Client: The target is a GntR family transcriptional regulator from Lactobacillales, possibly just one domain: MNILLSHKSNKPIYEQIKSQIKNSILSGQLIEGEPLPSIRKLAKDLEVSVITTKRAYEDLEAEGYVTSLVGKGTFVAKQEVGKLKESKIRQIEHHLEIVIEDAQVVGLSLENLQQLLKSKFKEE

The starting design is an 87-residue minibinder: SNKEALKIFIELIDIADKRLNSMKDLEEKYNFAKRFVAEIDSLIINMPDDDDDEEEERYLKEVYDKLDKVKTKYEELQAELEKLKQQ

Co-folded model of the target and the binder:
Amino acid sequence: MNILLSHKSNKPIYEQIKSQIKNSILSGQLIEGEPLPSIRKLAKDLEVSVITTKRAYEDLEAEGYVTSLVGKGTFVAKQEVGKLKESKIRQIEHHLEIVIEDAQVVGLSLENLQQLLKSKFKEE
Amino acid sequence: SNKEALKIFIELIDIADKRLNSMKDLEEKYNFAKRFVAEIDSLIINMPDDDDDEEEERYLKEVYDKLDKVKTKYEELQAELEKLKQQ
């Protein structure tokens, strides 16, 4: 599991940890039933406090991404198909916003974007 | 053992919490609480590496639940001190 922390980000460290684990679960890099490191081991590896990793894991569990089993550790929870689909749709919408901004800068019309989209679908 | 160390840390947190309740200087109280939490965390990170004792994990959870409460107290103190310095 690869977590890259930024000291220059304005996001709290616990949120950076939470976001990256959440994205790994939703992308399929971490699959249902896969064990996560203990809060102590993760804290040691990332050189952060255990309070930070504990908070990240608690938030992930409250949001349904992981499950803690007493004495056994923390594991990736089963994700609902609709939740995974909704996550992908939001990601697509985000990318479309960026595409529209760039299109406005260069004067592309909706019709131009539709033709570009049709062309890209052919490349599948 | 790590379980015995964790039990001692639980007692130390309770003692520190009582000391915090008796302190009156907000800045001294904040500094003590912040340093205390950091010191306990450092001690736990540096404990010997033991694998997956269920009882150790239970004590570890209890330690950090208690530390979380102390951390909340000093975060509230920090906010109060910042308000005072902005006036």

Where is the site?

Consultant: It spans the target's helical residues Ile39, Arg40, Ala43, Lys44, Val50, Ile51, Lys54, Arg55 and Glu58, loop residues Ser49, Val70 and Gly71, and strand residue Lys72. The starting binder has no reliably predicted pose. All structures and binding effects here come from computation, not experiment.

Client: What does the first trial, D49K+Y64S, do?

Consultant: It ranks about level with the start, which remains the parent sequence. Ser64, in binder helix 3, rests against target Lys54, and loop residue Lys49 grazes target Arg40, without a net gain.

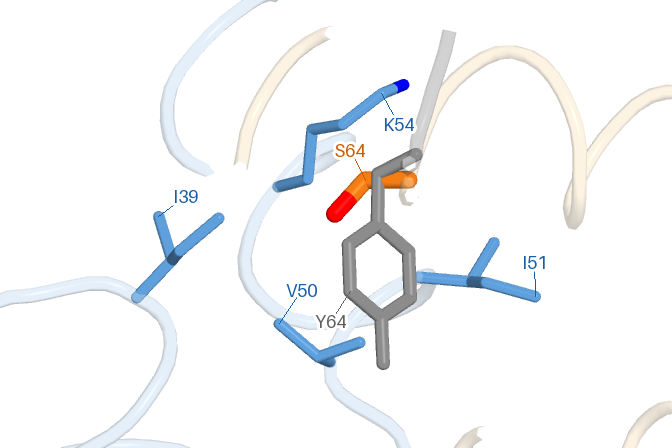
Y64S near target Val50 and Lys54, with the old side chain gray, the new one orange and target residues blue. The close-ups each come from a single predicted structure, whose polar contacts are dashed; a bond that most other predictions lack is treated as absent in the text.

Client: And P48L+D49Y?

Consultant: That ranks lower. The binder loop trades a rigid proline and an acid for bulky side chains, but no dependable pose emerges to explain the drop.

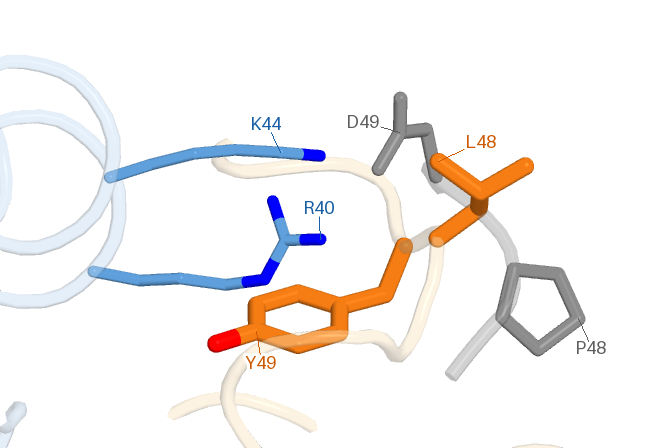
P48L+D49Y near target Arg40 and Lys44, with the old binder laid onto the new pose.

Client: What about D65T+D68E in helix 3?

Consultant: The prediction hardly moves. Thr65 brushes target Lys54, while Glu68 meets target Ile51 and forms a salt bridge with that lysine. Repulsion from nearby target Glu58 may offset the attraction.

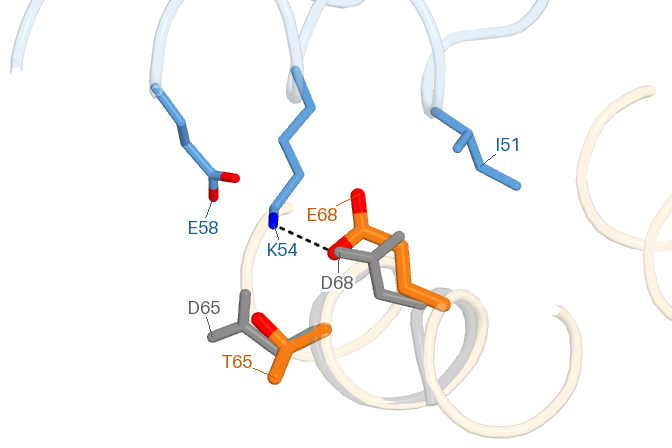
D65T+D68E beside target Ile51, Lys54 and Glu58.

Client: How does V37W+I45W+D65Q fare?

Consultant: It is predicted to impair binding. Helix 2 gains two large rings and helix 3 loses a charge, but without a trustworthy pose the cause is unclear.

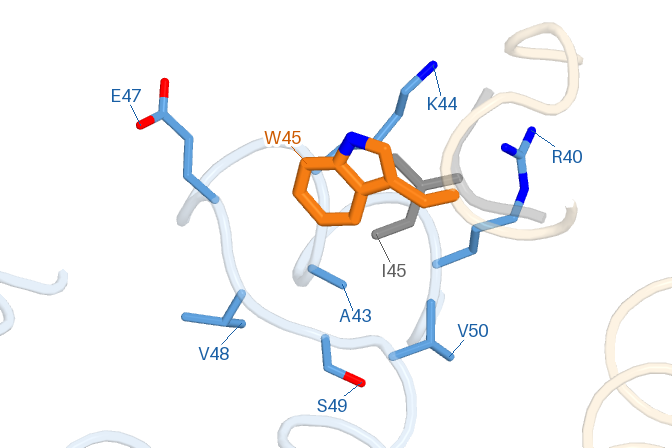
I45W near target Ala43, Lys44 and Val50.

Client: And I45P+D49Q?

Consultant: This comes out behind in the prediction. Proline can disrupt a helix, though the binder's placement is too uncertain to blame either mutation.

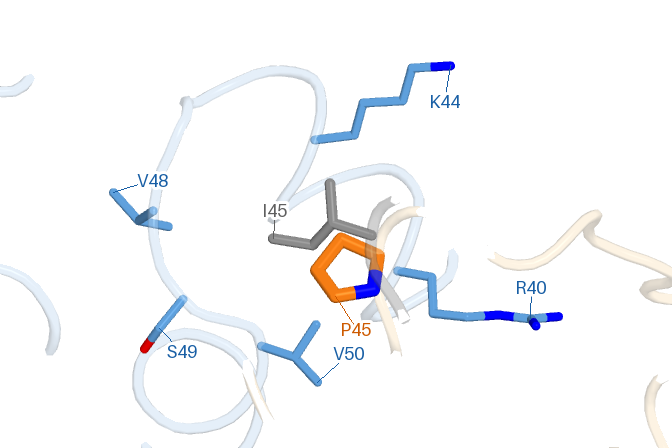
I45P near target Arg40, Lys44 and Val50.

Client: What happens with I45M+E54M+D65K?

Consultant: It is less likely to bind, by the model. Losing two acids might suit this lysine- and arginine-rich site poorly, but there are no reliable contacts to check.

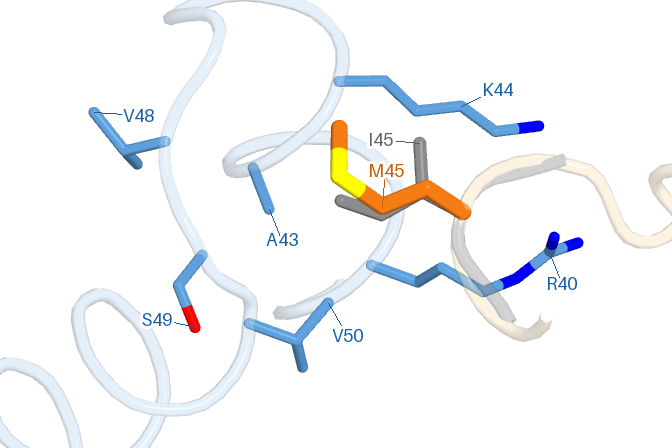
I45M near target Ala43, Lys44 and Val50.

Client: What about D50N+L60V+Y64L?

Consultant: It ranks far higher and becomes the parent sequence. The binder now has a defined pose, with Leu64 against target Val50 and Lys54, while Asn50 and Val60 make no lasting target contact. Leucine plausibly fits the valine and the lysine's hydrocarbon stem better than a bulky tyrosine or a small, polar serine, but the three mutations share the credit.

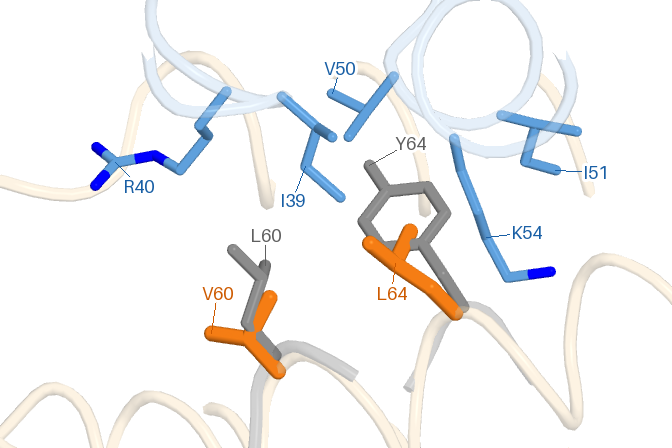
L60V+Y64L near target Ile39, Val50 and Lys54.

Client: And I45L+K61M?

Consultant: The pair is predicted to improve binding and is carried forward. In helix 2, Leu45 keeps isoleucine's contacts with target Lys44 and Val50 and adds Ala43. In helix 3, Met61 reaches target Ile39, where lysine had no steady partner. Either could help by covering nonpolar surface.

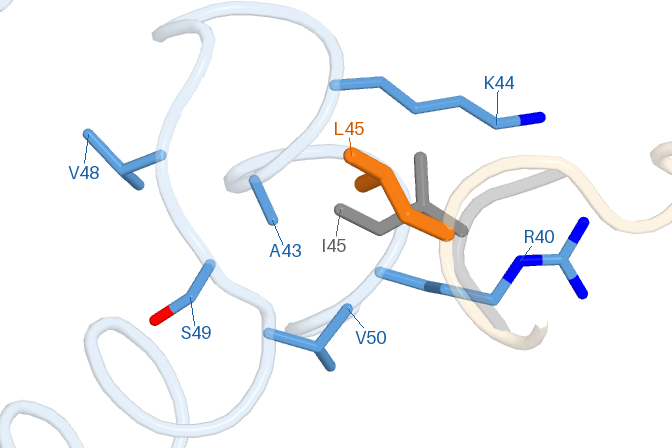
I45L beside target Ala43, Lys44 and Val50.

Client: What does D41N+N50D do?

Consultant: Expect a much weaker binder. Asp41, in helix 2, hydrogen-bonds to the backbone of target Val50 and Ile51; Asn41 keeps only the bond to Val50. A carboxylate can accept bonds from neighboring backbone NH groups through both oxygens, which may explain the difference. Binder position 50 stays out of contact, while elsewhere packing against target Ile39 and Val70 and a salt bridge to Lys54 disappear.

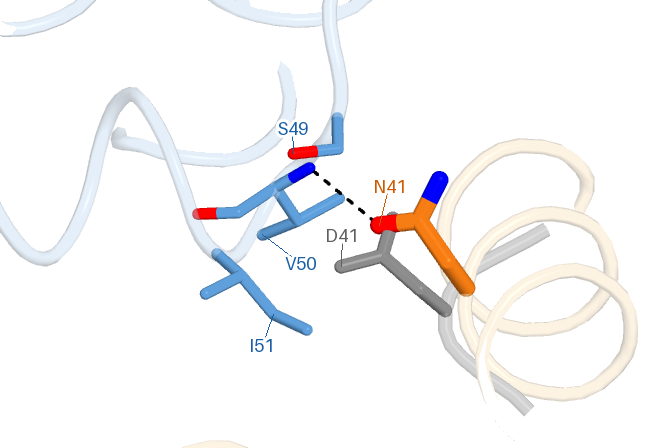
D41N beside target Ser49, Val50 and Ile51.

Client: And D49G+N50D?

Consultant: It ranks about the same, so the parent sequence stays. Asp49's salt bridge to target Arg40 gives way to a backbone hydrogen bond from Gly49, and Asp50 skims that arginine, perhaps compensating. Since N50D is tolerated here, D41N looks the likelier cause of the previous drop.

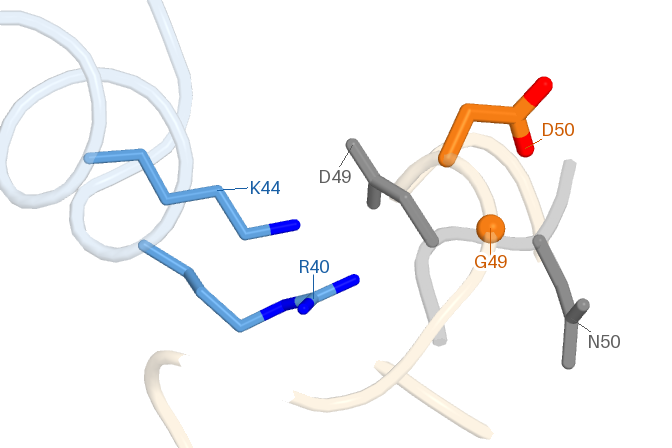
D49G+N50D near target Arg40 and Lys44.

Client: How about L67K+D68W+K71R?

Consultant: It falls far behind in the prediction, and the pose becomes uncertain. In the parent sequence, Leu67 and Lys71 cover target Ile51, and Asp68 pairs with target Lys54 and Arg55. Charging a nonpolar contact while removing that acid probably undermines helix 3's fit.

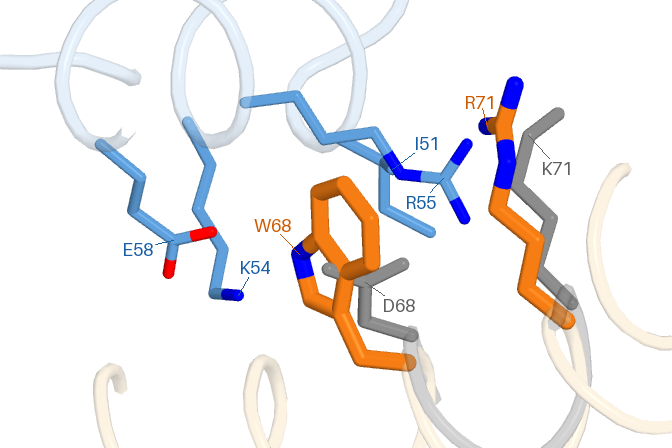
D68W+K71R laid onto the earlier design's pose, near target Ile51, Lys54 and Arg55.

Client: What of D51P+E57G?

Consultant: Predicted binding is essentially unchanged, and the pair is not kept. Loop residue Pro51 now grazes target Gly71, and position 57 shifts its light touch from there to target Val70. Binder Met61 swaps target Ile39 for Lys54.

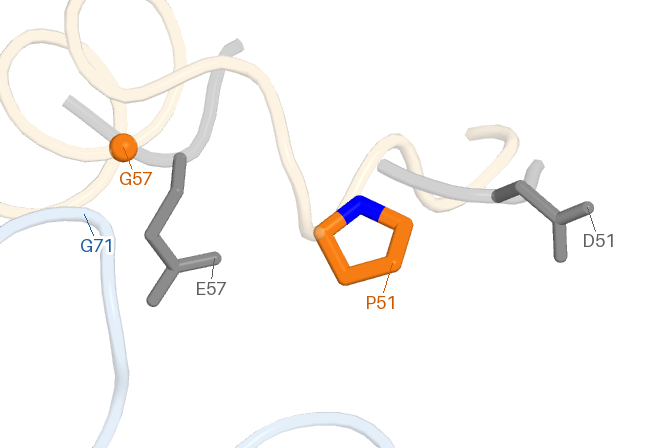
D51P+E57G near target Gly71.

Client: And E57G+K71Q?

Consultant: This comes out ahead in the prediction and becomes the parent sequence. Gln71 lies against target Ile51 and Arg55 as lysine did, and position 57 still only brushes target Gly71. Elsewhere, binder Glu54 gains contact with target Lys72, and binder Thr72 hydrogen-bonds to Arg55. Removing a positive charge beside that arginine may help, although K71Q is not tested alone.

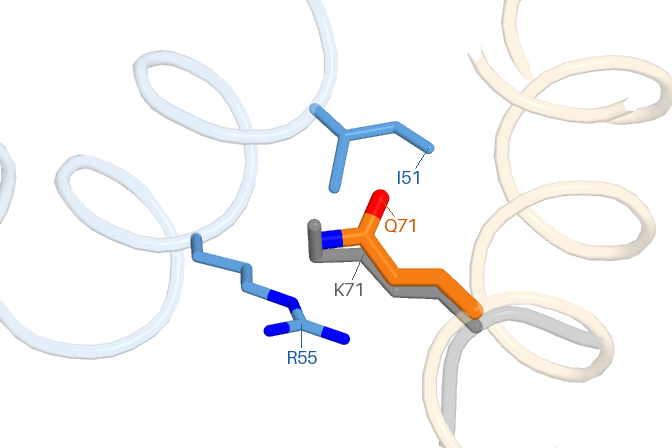
K71Q beside target Ile51 and Arg55.

Client: What does D49G+D51P give?

Consultant: It ranks far lower. Gly49 loses the salt bridge to target Arg40, Pro51 only skims target Ser38, and helix 3 loses contacts with target Val70 and Lys72. Both mutations appeared in neutral trials, so context seems to matter; here the loop sheds two acids with no Asp50 to compensate.

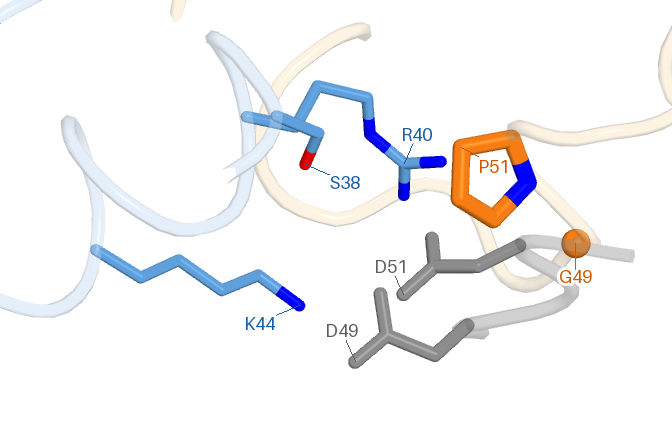
D49G+D51P near target Ser38, Arg40 and Lys44.

Client: And L64A+Q71E+E75D?

Consultant: By the model, it is much less likely to bind. Ala64 still meets target Val50 and Lys54 but no longer reaches Ile39. Glu71 gains a salt bridge to target Arg55 as Asp75 loses one, and binder Asp41 loses its bond to target Ile51. Shorter side chains may loosen the central fit, despite new contacts elsewhere with target Ile39 and Arg40.

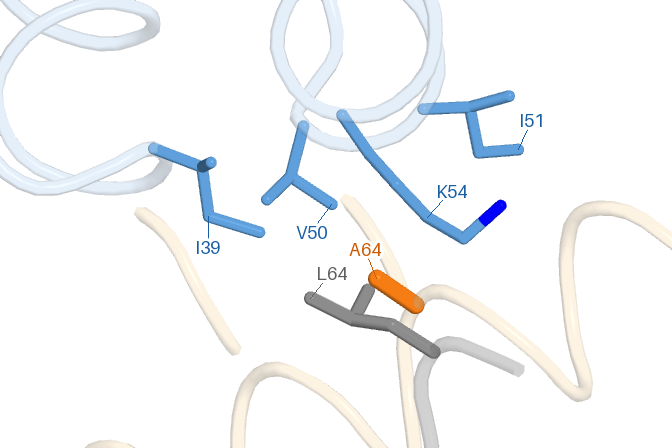
L64A near target Ile39, Val50 and Lys54.

Client: How does D65E+E75D fare?

Consultant: It is expected to be a weaker binder. Glu65 keeps the salt bridge to target Lys54, still near Glu58's like charge, and Asp75 keeps the one to target Arg55. However, binder Glu54 loses target Lys72 and binder Thr72 loses Arg55, suggesting that length matters as well as charge.

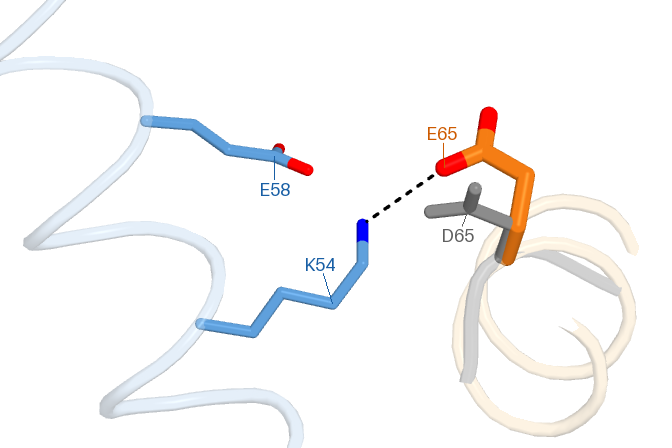
D65E beside target Lys54 and Glu58.

Client: What about L45I+V63A+E76Q?

Consultant: The ranking holds steady, and the parent sequence stays. Ile45 covers the same target residues as leucine, plus Ser49, so either seems acceptable. Binder positions 63 and 76 have no steady target contact before or after.

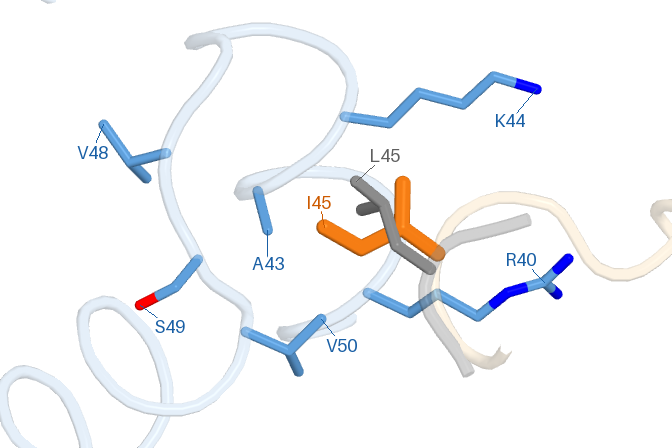
L45I beside target Ala43, Lys44, Ser49 and Val50.

Client: And E54Q+E75D?

Consultant: That is predicted to impair binding. Gln54 keeps target Gly71 but loses Lys72, perhaps because a neutral amide attracts lysine less. Asp75 still pairs with target Arg55, though binder Gln71 slips off that arginine.

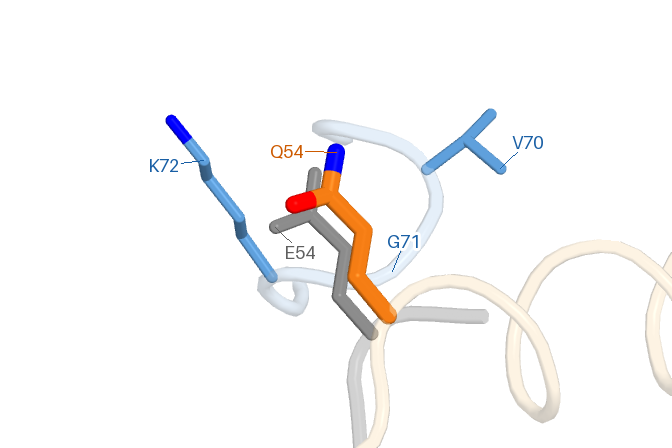
E54Q near target Val70, Gly71 and Lys72.

Client: What happens with E54M+G57N+E75D?

Consultant: It ranks much lower. Met54 also loses target Lys72, and Asn57, like glycine, only grazes target Gly71. Asp75 holds its salt bridge, but binder Gln71 leaves target Ile51 and Arg55. Every trial containing E75D falls behind, so position 54 cannot be singled out.

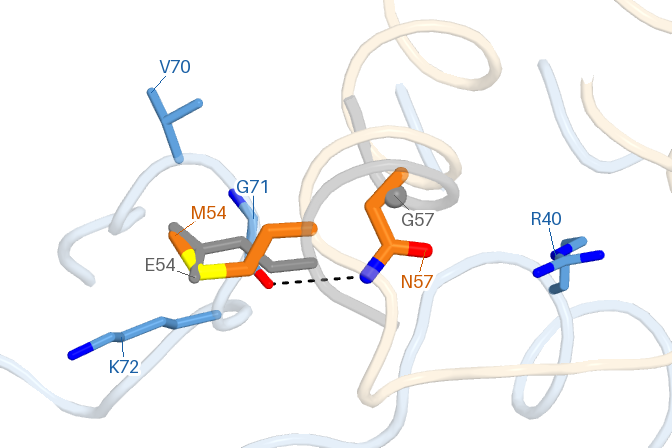
E54M+G57N near target Arg40, Val70, Gly71 and Lys72.

Client: Which design is best overall?

Consultant: The one carrying I45L+D50N+E57G+L60V+K61M+Y64L+K71Q, which ranks far above the start and has a confidently predicted interface: SNKEALKIFIELIDIADKRLNSMKDLEEKYNFAKRFVAEIDSLILNMPDNDDDEEEGRYVMEVLDKLDKVQTKYEELQAELEKLKQQ

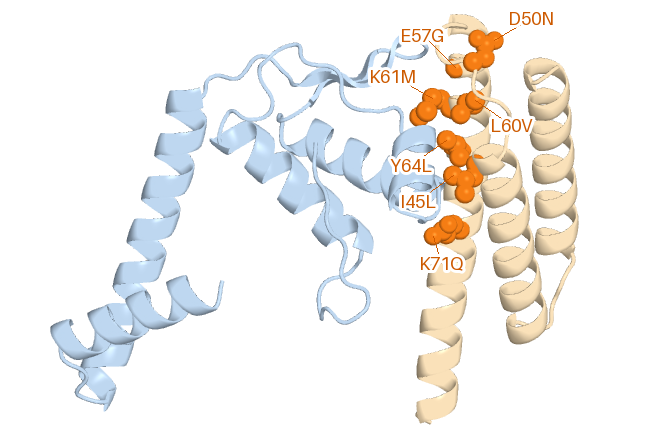
The final complex, with the target pale blue, the binder pale orange and side chains that differ from the start as orange spheres.

Client: So what does this target want from a binder?

Consultant: The predictions favor a nonpolar center bordered by acids. Medium-sized aliphatic side chains supply the center: leucine or isoleucine at binder position 45 against target Ala43, Lys44 and Val50, Leu64 against target Ile39, Val50 and Lys54, and Leu67 against target Ile51. Beside them, binder Asp41 accepts hydrogen bonds from the target backbone.

Around the edge, binder Asp49 pairs with target Arg40, which also bonds to the backbone of binder Ile44 and Met47. Binder Asp65, Asp68 and Glu75 engage the target's Lys54 and Arg55 patch, with neutral, polar Gln71 and Thr72 alongside. Binder Glu54 and Arg58 reach the target's Val70 to Lys72 stretch.

Because the mutations come in groups, the cautions are inferences. The predictions favor leaving Asp41 and Glu54 charged, and avoiding a very small residue at 64, a shorter acid at 75, a loop stripped of acids at both 49 and 51, or positive charge and bulk around 67, 68 and 71.